User: How does this 77-residue minibinder sit on its target, a DsbC family protein from Brenneria goodwinii?

Starting design: GSSPSPNAMLALLIKLMAAVANGDSEEFAKELAKHLLKYSGEITEKDFEIYELLSKFFGPDIKEKVEKIIKEVAAEQ

Target: MNALPLNLAIKITKGDGSRKLFVFEDPNCGYCKLLRKKIQNIDNVTIYTFMYNILNDTSWTLSRNILCAKHPDIAFEDWMVNEKQPETAPIDCKDPNKIVYELGKKMNITGTPTLFFVDGSSQQGVMEIDALEKKWQNIK

Predicted structure:
């Protein structure tokens, strides 16, 4: 049986999870860390994070360690918000890093963070909570 | 429009990626079927490569699920 990646994205659900946000992020990206700090208290959203390792080689290691953590969502926020180094991934970790990299390239994603919404619209860069709320109001 | 806009294609891809992240083959098949019915089966070559890559997470049964949903939606119209 060929092993497939366990998870394509890190999924964080807040409140009722009714709004959706899709973000391509590099764990070494300063604007990605800023985004996570700014939206830390956002509510009623499901955030799908695709680890997009475009900045340097340590991005790949960080993403692998986060994605193969017991709780990838916690490990991700610990690193992005508090700079807590993730534990080294088990040697048999099957991470989706290469697949996400290829997807991001095919989707012409040239920077991080890049945010997508269910209507297919996108924004490169940080969005404030009030801008996100306004965006979701206009999608439905 | 007869052809999907760039935003419509990105919306499909994002929703398919979410379905893979959720491990939800029914969600995947439903979103793809809805797109194919809306745009008369039109998918660009680049987007087809992404669809093929994502569909591998669910194995060979995904095609049958998509066809079943297409038939069900068509019968309701």

Expert: Helices 1 and 3 cover a largely hydrophobic surface. On helix 1, Leu10 and Ile14 meet the target's Phe116, Met17 nestles among target residues Leu8, Phe24, Phe50, Leu103 and Met107, and Asn22 hydrogen-bonds to the target's Lys11 and Tyr48. Helix 3 stretches from the target's Lys106 to its Pro5. All structures and binding outcomes here come from a prediction model, not from measurement. Each mutant is compared with its parent, the best design so far.

User: What does L10G do?

Expert: Predicted binding stays about the same, so the parent is kept. The binder's Leu10 rests against target Phe116 and Gly120, whereas glycine only grazes Gly120. Contacts elsewhere come and go, including a new one from binder Leu13 to target Met107, which may offset the loss.

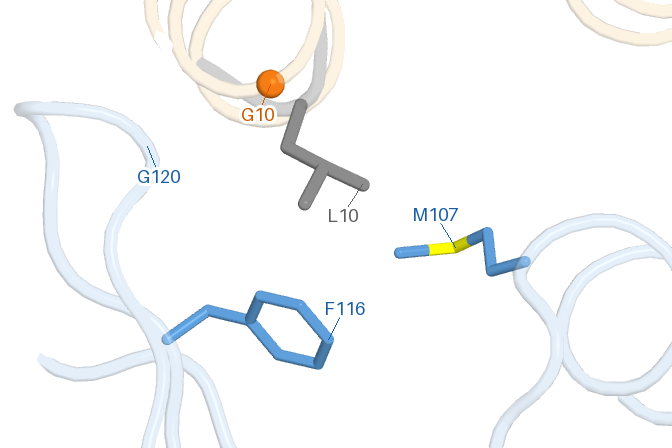
L10G near target Met107, Phe116 and Gly120, with the old residue gray, the new one orange and the target's residues blue. In every panel, a dashed line is a polar contact in that particular model; the text goes by what most predictions agree on, which may be fewer bonds.

User: And K56E, on helix 3?

Expert: It makes no real difference to predicted binding and is dropped. Binder Lys56 only brushes the target's Leu4, and glutamate finds no lasting partner, so the charge here seems to matter little.

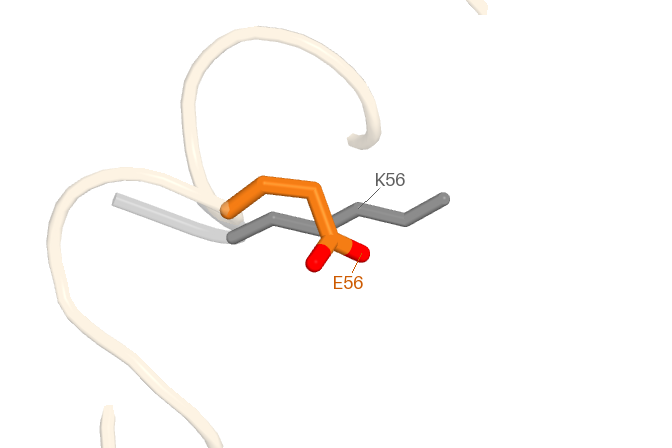
K56E, with no target residue close enough to draw.

User: What about M17F/E45K/A75K?

Expert: This mutant is predicted to bind worse. The binder's Phe17 keeps methionine's contacts with target Phe24, Phe50, Leu103 and Met107 but loses Leu8, while binder Ala11 and Ala18 part from target Asp119 and Tyr48. Positions 45 and 75 have no steady contact either way. A rigid ring may fit this pocket less well than flexible methionine, though no change is tested alone.

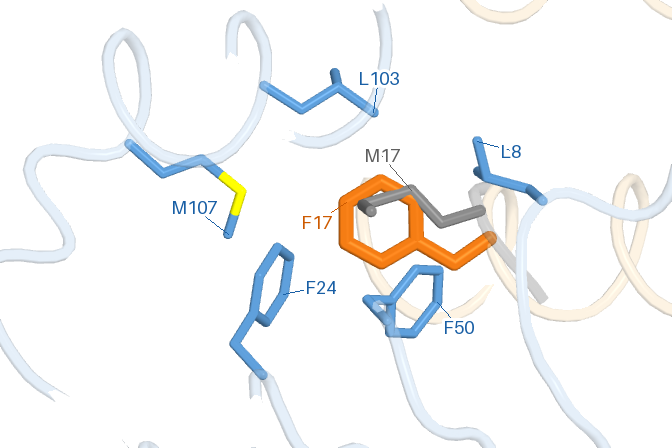
M17F among target Leu8, Phe24, Phe50, Leu103 and Met107.

User: How does L10R fare?

Expert: The prediction is level with the parent, which stays. Arginine's long stem lies against target Phe116 and Gly120 as leucine does, and the residue adds a hydrogen bond to the Gly120 backbone. Binder Leu13 also reaches target Met107, but these additions bring no clear benefit here.

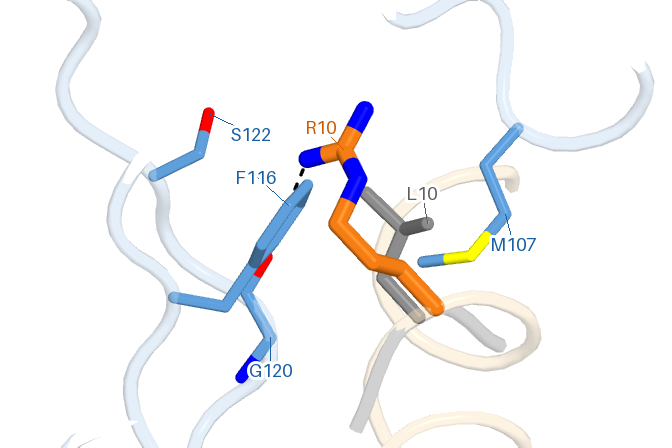
L10R beside target Met107, Phe116, Gly120 and Ser122.

User: What happens with F57I?

Expert: Binding is predicted to be worse. The binder's Phe57 spans target Pro5, Leu8 and Ile99, while isoleucine reaches only Leu8. Helix 1 also loses some packing against target Asp119 and Tyr48. Both side chains are hydrophobic, so the ring's breadth and reach are probably what count.

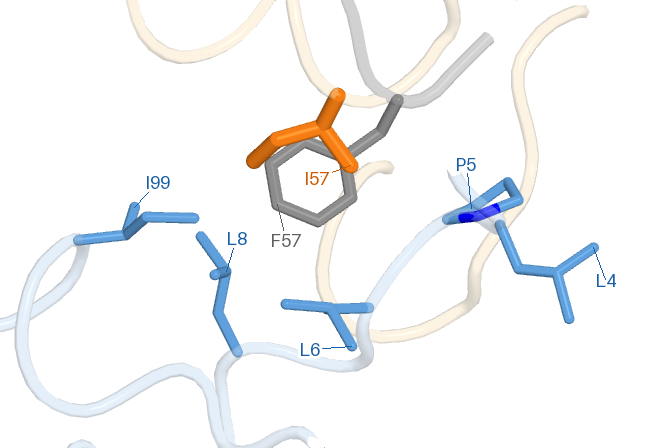
F57I with target Leu4, Pro5, Leu6, Leu8 and Ile99.

User: And E49Q?

Expert: It is predicted to bind about as well as the parent and is not kept. The salt bridge from binder Glu49 to target Lys106 gives way to a hydrogen bond and packing with the same lysine. A neutral polar partner appears to suffice.

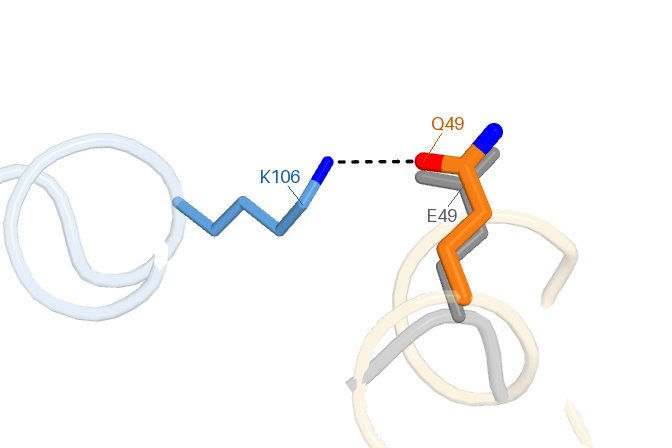
E49Q beside target Lys106.

User: What does V20P do?

Expert: This one is predicted to bind far worse. In the parent, Val20 sits against the target's Leu8, but the mutant cannot be placed reliably, so its contacts are unknown. Proline lacks the backbone hydrogen that helical bonding needs, and it probably distorts this part of helix 1.

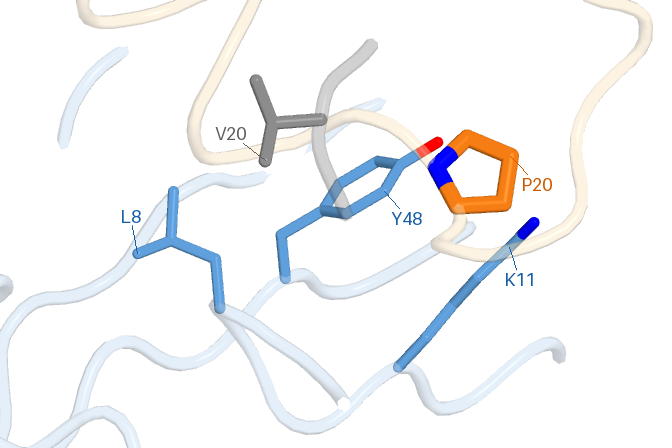
V20P laid onto the parent's pose, near target Leu8, Lys11 and Tyr48.

User: How about I14L/E42K/P60E?

Expert: The mutant is predicted to bind better and becomes the parent. Binder Leu14 touches target Phe22 and Phe116 just as isoleucine does, and positions 42 and 60 make no steady contact before or after. Binder Leu13 gains target Met107, while Ala11 and Asn22 lose packing on target Asp119 and Tyr48. Leucine generally suits helices better than isoleucine, and replacing proline may alter helix 4, but the credit belongs to the three changes together.

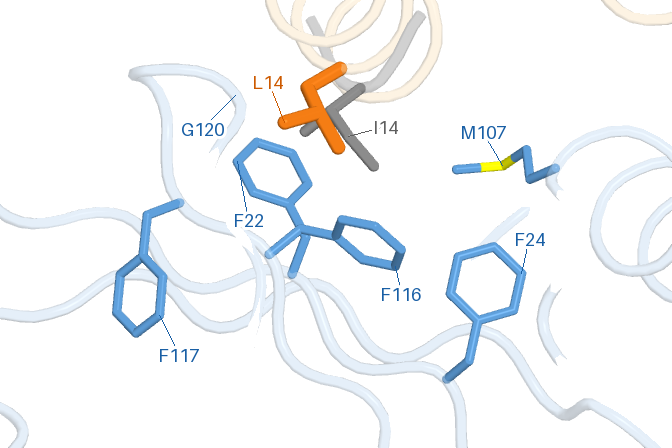
I14L among target Phe22, Phe24, Met107, Phe116, Phe117 and Gly120.

User: What does L10R do on this parent?

Expert: Here it is predicted to bind better, and it is carried forward. Arginine again preserves the packing on target Phe116 and Gly120 and hydrogen-bonds to the Gly120 backbone. Meanwhile, binder Met17 loses target Met107, and Glu49 loses its salt bridge to target Lys106. Since the same change is neutral in the starting design, its value seems to depend on the surrounding sequence, in a way its own contacts don't explain.

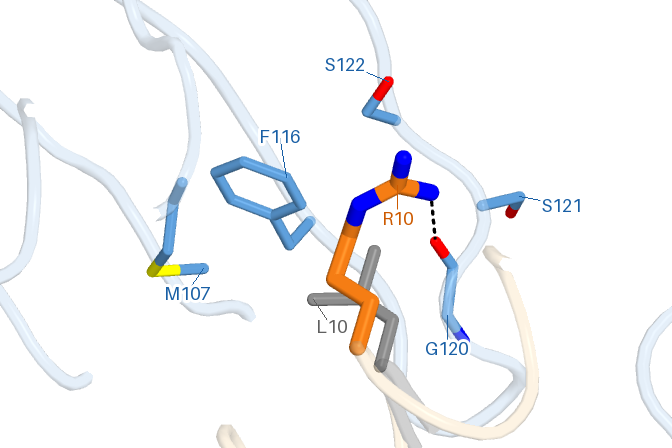
L10R near target Met107, Phe116, Gly120, Ser121 and Ser122.

User: And N7Y/A18F/A21M?

Expert: Far worse binding is predicted. Binder Tyr7 gives up asparagine's contact with target Gly120. Binder Phe18 keeps alanine's partners, target Phe22 and Tyr48, while Met21 extends beyond Tyr48 to the target's Asn7, Leu8 and Ala9. The hydrogen bonds from binder Arg10 to target Gly120 and from binder Asn22 to target Lys11 disappear. Bulk in place of the alanines may lever helix 1 out of position, although the tyrosine could also be responsible.

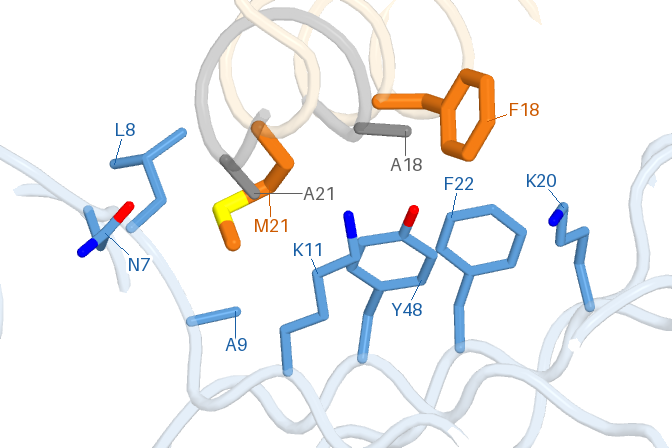
A21M and A18F with target Asn7, Leu8, Ala9, Lys11, Lys20, Phe22 and Tyr48.

User: What comes of F58H?

Expert: It is predicted to bind worse than the parent. Binder Phe58 only skims the target's Leu4, and histidine holds no steady contact. Its neighbor Phe57 also loses target Pro5, which suggests that Phe58 supports that ring better than a smaller, more polar histidine can.

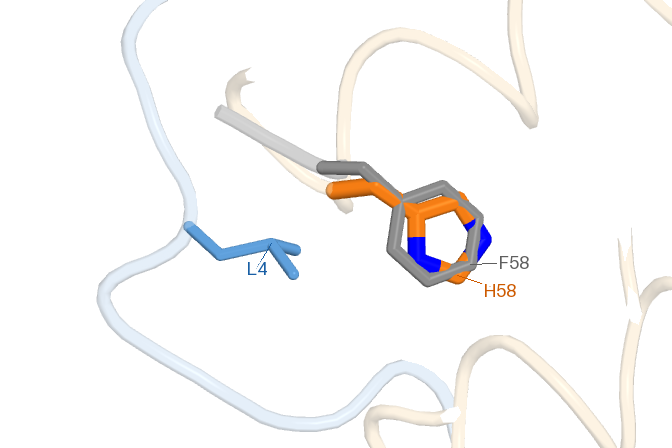
F58H near target Leu4.

User: What about N7K?

Expert: Predicted binding is essentially unchanged, so the binder keeps Asn7. Asparagine touches target Gly120, and lysine adds the target's Ser121 and a salt bridge with Asp119. That charge pair may be too exposed to water to contribute much.

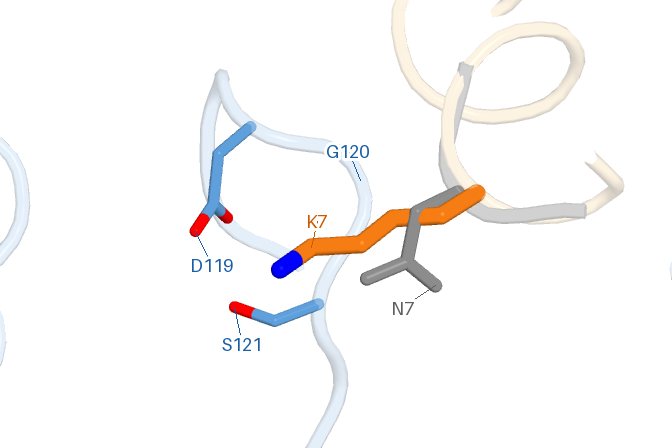
N7K beside target Asp119, Gly120 and Ser121.

User: And H35L, on helix 2?

Expert: Better binding is predicted, making this the new parent. Neither histidine nor leucine has a steady target contact. Elsewhere, binder Met17 regains target Met107 while losing Leu8, and binder Glu49 recovers its salt bridge with target Lys106. The effect is presumably indirect, perhaps through leucine improving the packing among the binder's own helices.

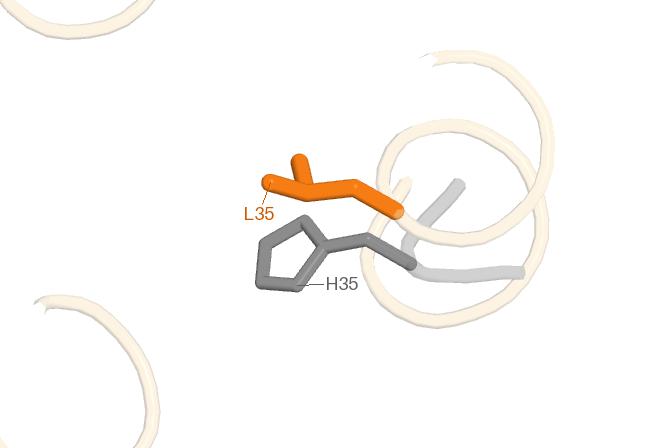
H35L, with no target residue near enough to show.

User: How does A11K/M17I/L54F fare?

Expert: It is predicted to bind far worse, and the pose shifts. Binder Lys11 loses alanine's contact with target Asp119 and only grazes Gly120. Binder Ile17 trades target Phe24 for Phe22, and Phe54 presses on target Leu8, which leucine merely brushes. The binder's Arg10 leaves target Gly120 to bond with Ser122 and the Met107 backbone. The new shapes may not fit the original seating, but no single change can be blamed.

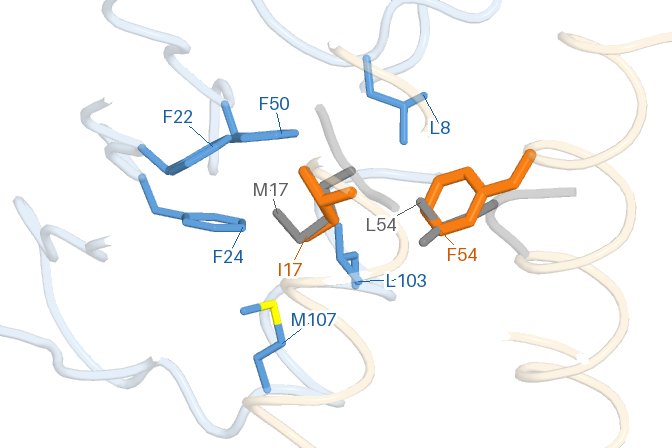
M17I and L54F among target Leu8, Phe22, Phe24, Phe50, Leu103 and Met107.

User: What does K65R do?

Expert: The prediction hardly moves, and the parent stays. This helix 4 position keeps its positive charge, and neither side chain has a lasting partner on the target.

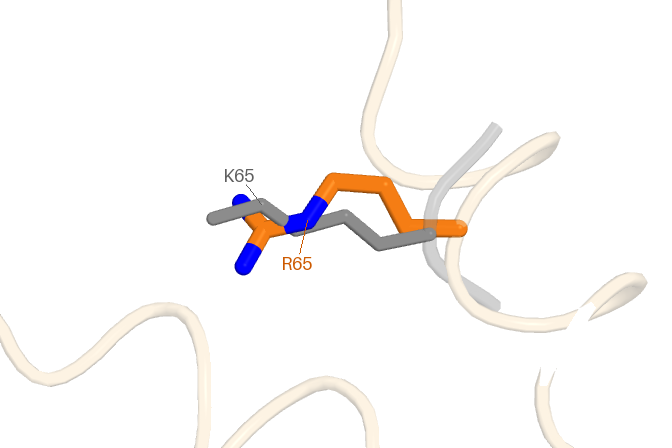
K65R, with no target residue within drawing range.

User: And K56E/D61E/E64K?

Expert: This mutant is predicted to bind much like the parent and is set aside. Binder Glu56 lightly touches target Pro5 and Ile99 as well as Leu4, which lysine already skims, while positions 61 and 64 remain without steady contacts. Binder Leu54 and Phe57 pick up target Leu103 and Asn7, respectively, to no evident advantage.

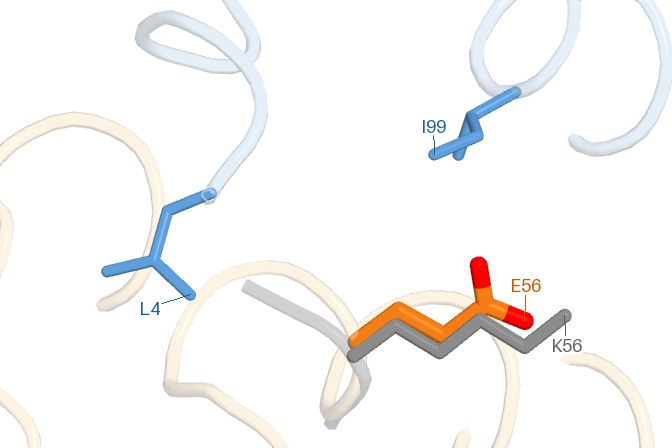
K56E near target Leu4 and Ile99.

User: Which design comes out best overall?

Expert: The one carrying L10R/I14L/H35L/E42K/P60E. It is predicted to bind far better than the starting design, and its interface is modelled with confidence.

Final design: GSSPSPNAMRALLLKLMAAVANGDSEEFAKELAKLLLKYSGKITEKDFEIYELLSKFFGEDIKEKVEKIIKEVAAEQ

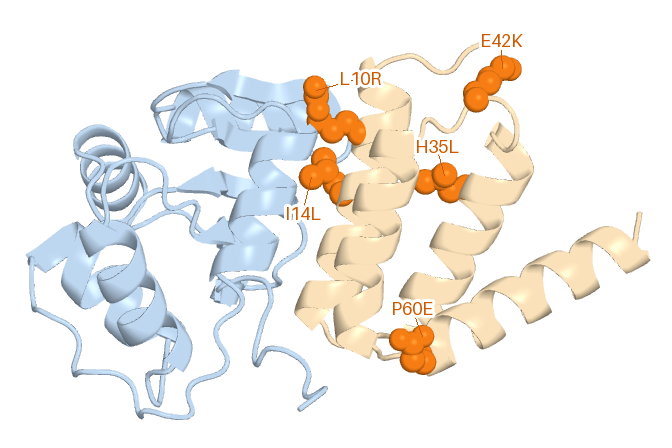
The final complex, with the target pale blue, the binder pale orange and side chains that differ from the start as orange spheres.

User: So what does this target want from a binder?

Expert: The predictions favor two helices with closely fitted hydrophobic faces. On helix 1, that means leucine at 14 against target Phe22 and Phe116, flexible methionine at 17 among target Phe24, Phe50, Leu103 and Met107, valine at 20 on target Leu8, and small alanines at 18 and 21 by target Tyr48. On helix 3, Leu53 covers target Ile99 and Leu103, and a broad ring at 57 spans target Pro5, Leu8, Pro96 and Ile99.

Polar contacts border this patch: binder Arg10 to the target's Gly120 backbone, Asn22 to target Lys11 and Tyr48, and Glu49 to target Lys106, where glutamine does about as well in the starting design. Residues with little or no target contact matter too, with leucine favored at 35 and phenylalanine at 58.

The predictions argue against proline at 20, isoleucine at 57 and histidine at 58. They also disfavor replacing Met17 or enlarging the interface alanines, though that evidence comes only from combined changes. An added salt bridge at 7 or a charge reversal at 56 offers no clear predicted gain.